# Reviewing a minibinder against a Bacteroidota RNA methyltransferase

The target is an RNA methyltransferase from Bacteroidota, possibly a single domain of it.

Target sequence: MLSKNQIKEIQSLHLKKQRDNQKLFFVEGVKSVVEVLTHKPQIVSKVYGNKEFISNNAQQLNKLTINIFEITDDELQKISLQNNPNQVFALCNYFNEENYIIDLKKDFTFYLDDIRDPGNFGTILRLADWYGIKTVFCSPSSCDFYNPKVIQSTMGAFMRVNVIYSELDKLLNKQKAESVYGAVLTGENIYKSKLTAGLIIIGNEANGISDENLKLVTRPLTIPSHQTNGTESLNAAMATAIIVSEFYRQLKIM

The site spans helices and loops, mixing lysines and arginines with other polar residues and exposed leucines. The 91-residue minibinder faces it mainly with helices 2 and 4.

Starting binder: ERSPSPSSRIEDFRDDNSLDRVIKRLLRFFADHDDGSDDDDDDEEIEQMIRLLRELIGVHNPDDYDDDYELLFLILDEAEDFLRRRRRRRR

Predicted structure:
């Protein structure tokens, strides 16, 4: 049984202001919590699980020095936004600010310019993880990394990909890039371009790359389309997948 | 424009299950709009929620104040900040 203060504390972590104030976020569900406990137990502050979770995972939990609280199904219903809550919450500390700084003269990564959809944001982080990209940059206006929907949509990649929020001009003042690419509708055909290290700007789902940041693009890139009257643009995560596949092919395979 | 739904709103929130549903609705709204939609329907919805929150908080005896209502204050603060940010962007 949890106190009313504990229930309120967990519920407040659905609010960005409260996550930032406490430097805490949560992971929900058996699969996700077991993955965190297996691969990054040091970030886990507390575990709140029902009887079924605790019983089924007792061996793993007994090996840890993490505070584990049994919750009732009524308490789980109060703290979860899911219609059918999945047994367990893990409260996790924010990652440390000791960031790996990628060398943009030798390697490549993304700059997410105002990516607001949690699904797209998390999918792009999952793509970064797939291709071994350990650091991704994004604009301050982009979706909050610790939003529960983002954490869920990374499918565990949140543990391996570091996200750094910065204005693009400030980032480029601190670190020189070999090239600054922008994914745009009117640019160089990506399949006919010789690609180098640098930063790949992915624009907002509706508006593309902001006018301010577009001025900083030195190599605009386009995914060629065959169509004359069909689909006008690709989903942001889908476009990112196509672009990163070609960068990886040229820079890591060839 | 939306015609207002009348006085039965506060009666819908009198029991514990109704309060829990209001809290979840508000938390879900902010989870979905963490970095803001520009949709005008969202503004009307959040203004309605602010009015309901103030009514719920205002009918409470301060001597009977508990932790459940502390969460309502946090949500109200978030809602008012949300509206202030959207009003600045539209100027």

All structures and binding outcomes here are computed, not measured. Each variant applies the binder swaps in its heading to the running best.

## F to W at position 30, I to A at position 75

Binder F30 on helix 2 and I75 on helix 4 both rest against target L15. The variant ranks far worse than the start and is dropped. No reliable pose emerges. Enlarging one side chain while shrinking the other may spoil the fit around L15, though either swap could be responsible.

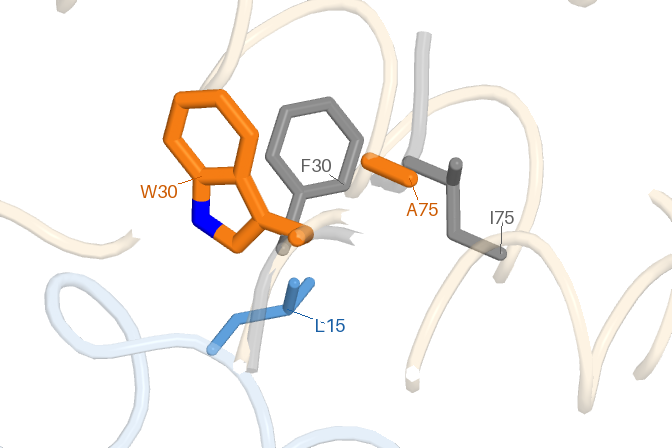
The swaps to W30 and A75 beside target L15, with old side chains gray, new ones orange and target residues blue. In every panel, a dashed line is a polar contact in that particular model; some don't hold up in repeat predictions, and the text doesn't count them.

## D to E at position 67, D to S at position 68

On helix 4, binder D67 touches target K4 and hydrogen-bonds to the N5 backbone, while binder D68 has no lasting partner. The ranking hardly moves, so the start remains the running best. E67 lies against target N5 and K8, and binder F30 loses target L15. The contacts seem rearranged without net benefit.

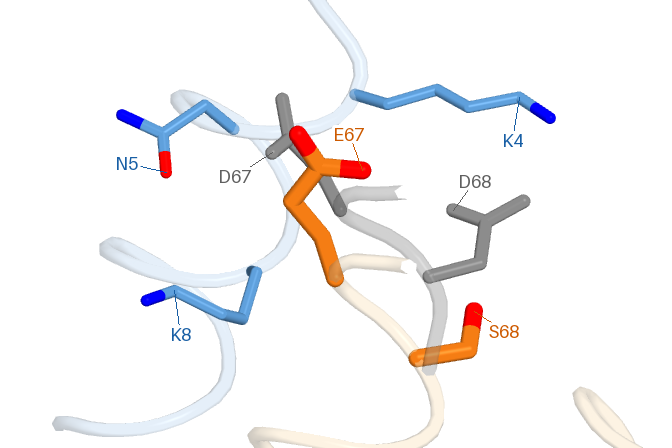
The swaps to E67 and S68 near target K4, N5 and K8.

## L to N at position 71, D to Q at position 81

Further along helix 4, binder L71 lies against target Q11 and S12, and binder D81 forms a salt bridge with target K17. This pair scores far below the running best and is discarded. The binder cannot be placed with confidence, perhaps because it gives up a nonpolar contact and a charge pair together.

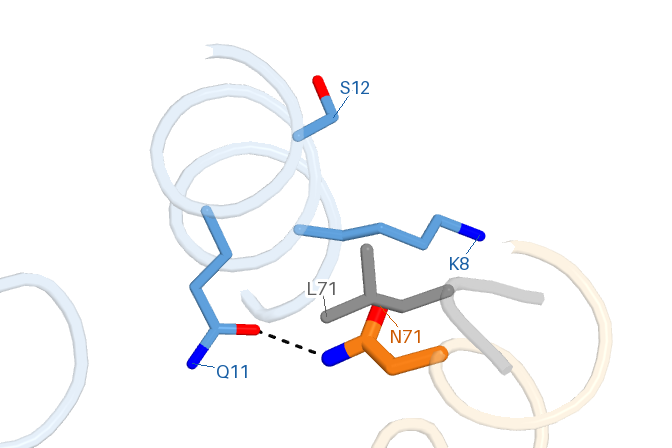
The swap to N71 near target K8, Q11 and S12.

## I to L at position 23, I to T at position 75

Binder I23 on helix 2 has no stable target contact, whereas I75 meets target L15. The swaps are predicted to diminish binding and are not kept. The pose is uncertain. Both replacements of I75 reduce its nonpolar surface, suggesting that L15 needs that cover, although neither is tested alone.

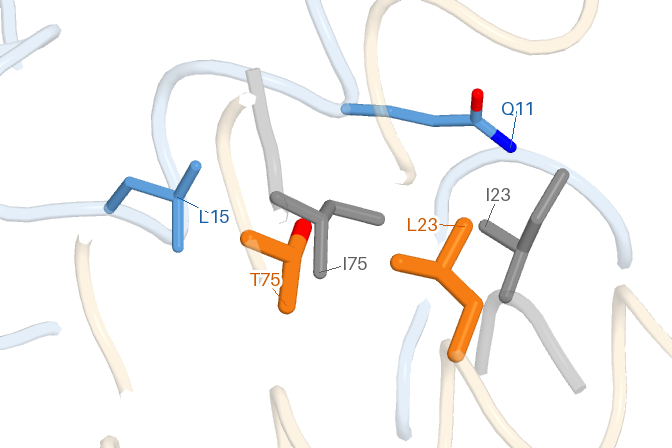
The swaps to T75 and L23, with target Q11 and L15.

## D to E at position 34, D to S at position 67

Binder D34 on helix 2 pairs with target R19 and hydrogen-bonds to N147, close to the like charge of D144. Binder D67 meets target K4 and N5. The modelled interface improves, making this the running best.

E34 keeps those interactions and adds packing against target K16 and N147. S67 touches target K4 and K8 and hydrogen-bonds to N5, while the backbone of binder G36 bonds to target R116. Longer reach at 34, a smaller residue at 67, or both may help.

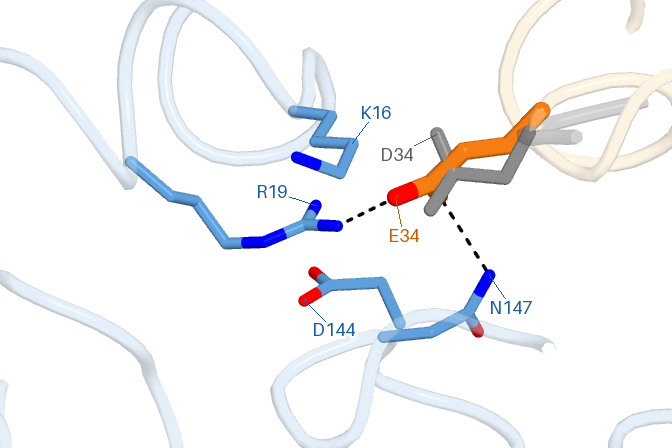
The swap to E34 among target K16, R19, D144 and N147.

## K to R at position 24, L to F at position 71

Binder K24 on helix 2 hydrogen-bonds to the backbone of target Q77 and S80 and leans on L81. Binder L71 meets target Q11 and S12. The variant ranks worse and is set aside.

R24 keeps the hydrogen bonds but trades target L81 for K78. F71 adds target K8, and binder D35 loses target C143. The bulkier side chains may shift how the binder sits.

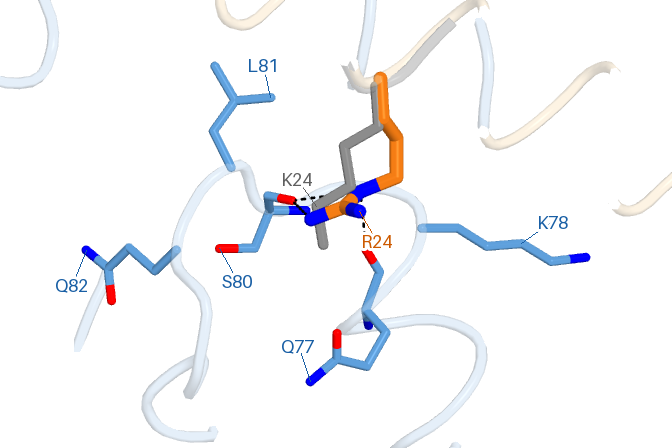
The swap to R24 beside target Q77, K78, S80 and L81.

## D to N at position 38, E to K at position 78

Binder loop residue D38 forms a salt bridge with target R116. On helix 4, binder E78 touches target L15 and bonds to the K17 backbone. The modelled interface deteriorates sharply, and the running best stands.

N38 only grazes target A206, and K78 retains just L15. Binder D35, G36 and D81 lose their contacts with target C143, R116 and K17, respectively. Removing acids and adding a lysine probably suits this basic surface poorly.

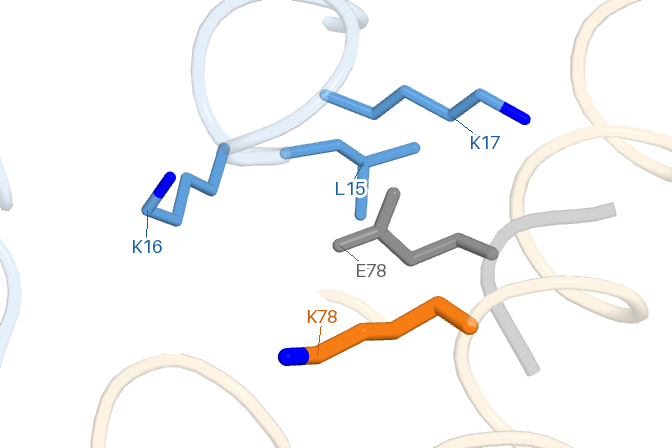
The swap to K78 near target L15, K16 and K17.

## S to A at position 67, F to E at position 73

Binder S67 contacts target K4, N5 and K8, while F73, also on helix 4, has no regular partner. The swaps are predicted to boost binding, and both carry forward.

A67 sits against target N5 and K8 without serine's hydrogen bond. Binder Y65 now bonds to N5, and binder D68 reaches target K4. Alanine may steady the helix, or E73 may complement the site's charge from a distance.

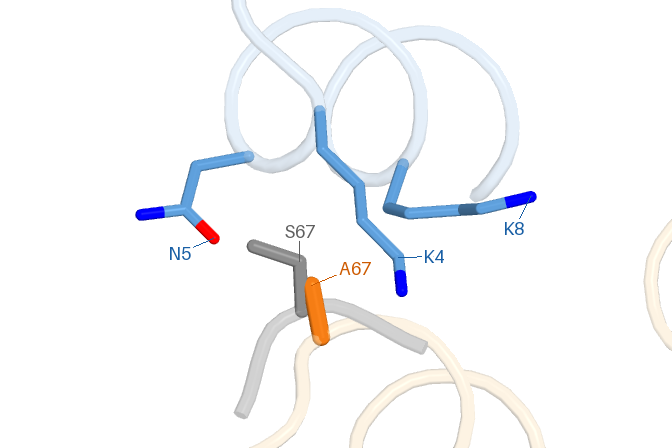
The swap to A67 beside target K4, N5 and K8.

## R to Q at position 28, A to E at position 67

Binder R28 on helix 2 lies along target L81 and hydrogen-bonds to its backbone. Binder A67 meets target N5 and K8. This variant scores below the running best and is dropped.

Q28 still touches L81 but lacks the bond. E67 contacts target K4, N5 and K8, while the recent gains at binder Y65 and D68 disappear. Either the missing bond or crowding at 67 could explain the decline.

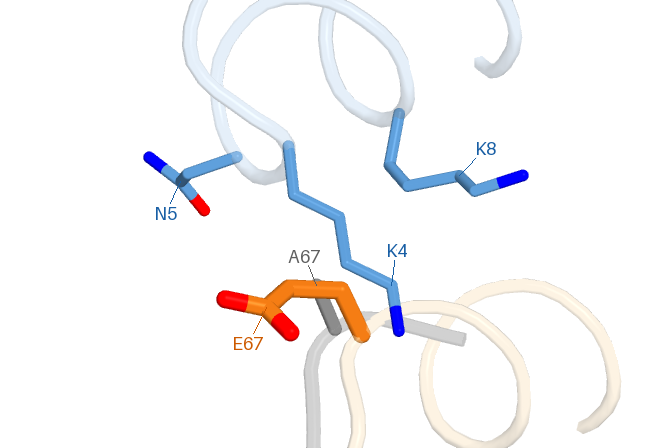
The swap to E67 beside target K4, N5 and K8.

## A to D at position 31, D to S at position 35

On helix 2, binder A31 only brushes target L81, N147 and K149, and binder D35 skims target R116, C143 and D144. The variant ranks better and becomes the running best.

D31 hydrogen-bonds to target H14, packs against H14 and K149, and bonds through its backbone to N147. S35 bonds to the target R116 backbone and nestles against R116 and C143. Binder F30 regains target L15, though binder L71 loses target Q11. Short polar side chains appear to turn loose proximity into specific contacts.

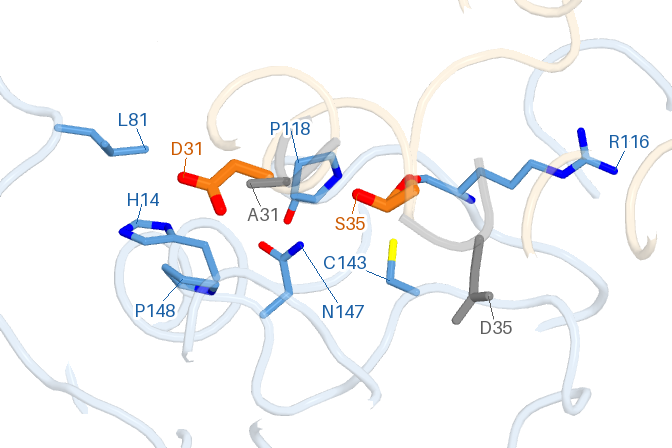
The swaps to S35 and D31 near target H14, R116, C143 and N147, with the old binder laid onto the new pose.

## D to E at position 20, S to Q at position 37

Binder D20 on helix 2 pairs with target K8, and binder loop residue S37 grazes target R116. The swaps are predicted to diminish binding, so neither stays. E20 keeps the salt bridge and adds a hydrogen bond to target Q11, while Q37 brushes target R116 and D117. These contacts do not explain the loss.

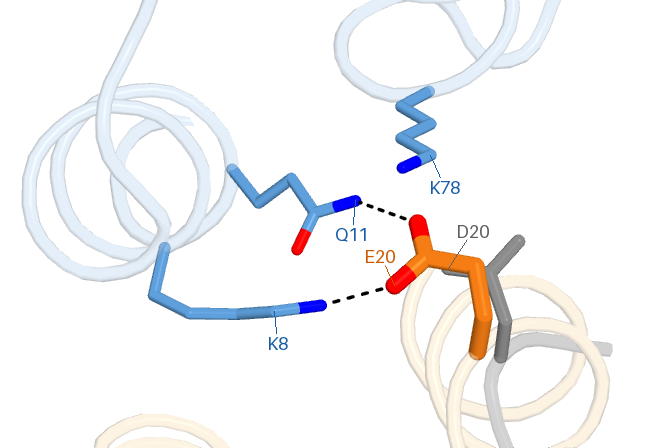
The swap to E20 near target K8, Q11 and K78.

## S to Q at position 37, P to D at position 62

Binder S37 lightly touches target R116, and binder P62, in another loop, has no consistent contact. The variant ranks worse and is left behind. Q37 again skims target R116 and D117, D62 finds no partner, and binder G36 gains a backbone bond to R116. Altered loop flexibility might matter, but the contacts offer no clear cause.

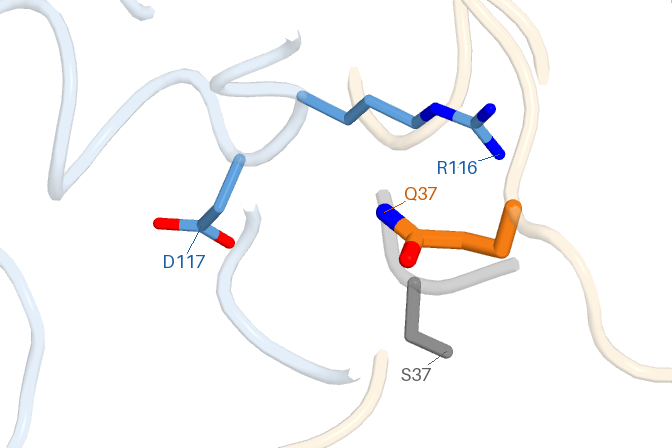
The swap to Q37 beside target R116 and D117.

## D to A at position 15, S to Q at position 37

Binder loop residue D15 has no lasting target contact, and S37 sits at the edge of target R116. The modelled interface deteriorates, leaving the running best unchanged. A15 stays unengaged, Q37 grazes target R116, E205 and A206, and binder L71 regains target Q11. Glutamine at 37, common to three declines, is the likely liability.

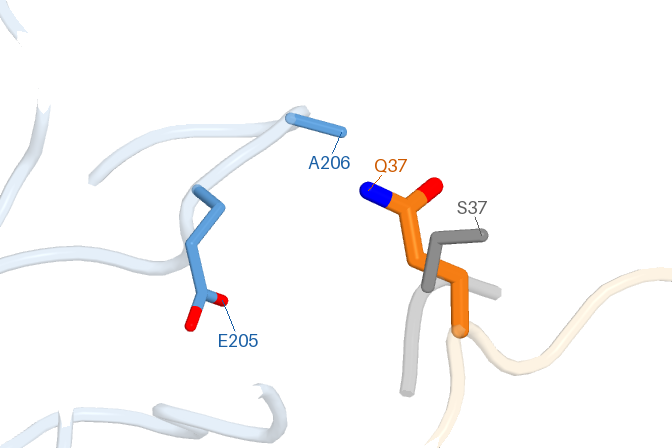
The swap to Q37 with target E205 and A206.

## D to E at position 20, L to Q at position 52

Binder D20 pairs with target K8, while binder L52 on helix 3 lacks a stable contact. The variant scores level with the running best and is not adopted. E20 again adds a bond to target Q11, and Q52 gains nothing. This suggests that E20 is tolerated and strengthens the case against Q37.

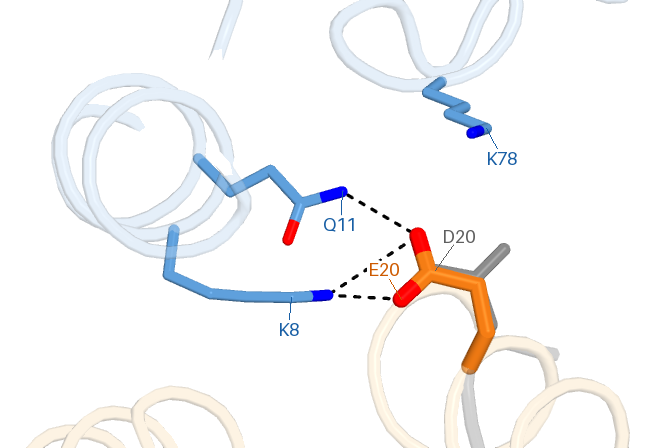
The swap to E20 with target K8, Q11 and K78.

## E to Q at position 34, R to E at position 89

Binder E34 engages target K16, R19 and N147 near D144. Binder R89 on helix 4 presses against the like-charged target R116. Predicted binding is essentially unchanged, and the running best holds.

Q34 keeps no lasting contact, and E89 brushes target R116 and S141. Binder D31 gains a salt bridge with target K149 but loses its bond to H14. Relief of charge repulsion may offset the lost contacts.

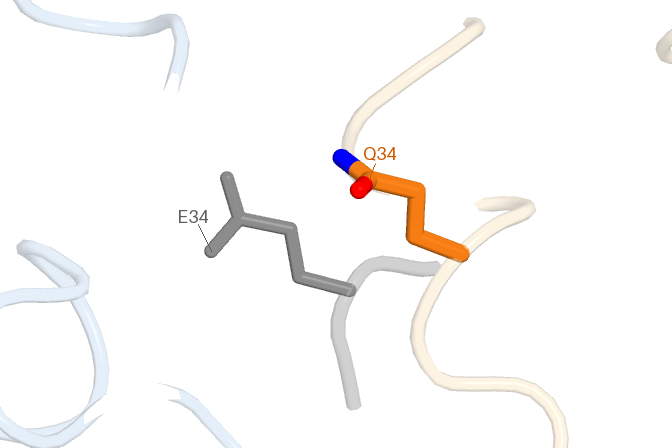
The swap to Q34, with the old binder laid onto the new pose and no target residue near enough to draw.

## The resulting design and what the target favors

The overall best is the variant that introduces D31 and S35, inheriting E34, A67 and E73. It ranks far better than the start, and its interface is confidently predicted.

Final binder: ERSPSPSSRIEDFRDDNSLDRVIKRLLRFFDDHESGSDDDDDDEEIEQMIRLLRELIGVHNPDDYDADYELLELILDEAEDFLRRRRRRRR

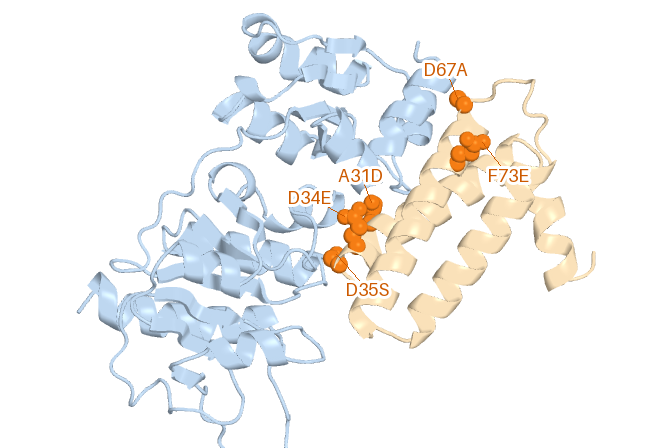
The final complex, with the target pale blue, the binder pale orange and side chains that differ from the start as orange spheres.

The predictions favor nonpolar cover for target L15 from binder L27, F30 and I75, with leucine at 71 nearby. Acids surround this patch: binder D20, D66 and D68 meet target K4 or K8, binder D77 and D81 meet target K17, and binder D32, E34 and D38 meet target K149, R19 and R116, respectively. Binder K24 and R28 supply hydrogen bonds to the target backbone around L81.

They also favor short hydrogen-bonding residues at binder positions 31 and 35 and a small one at 67. They disfavor glutamine at 37, smaller residues at 75, asparagine or phenylalanine at 71, and loss of the acids at 38, 78 and 81. Because the swaps come in pairs, each single-position preference remains an inference.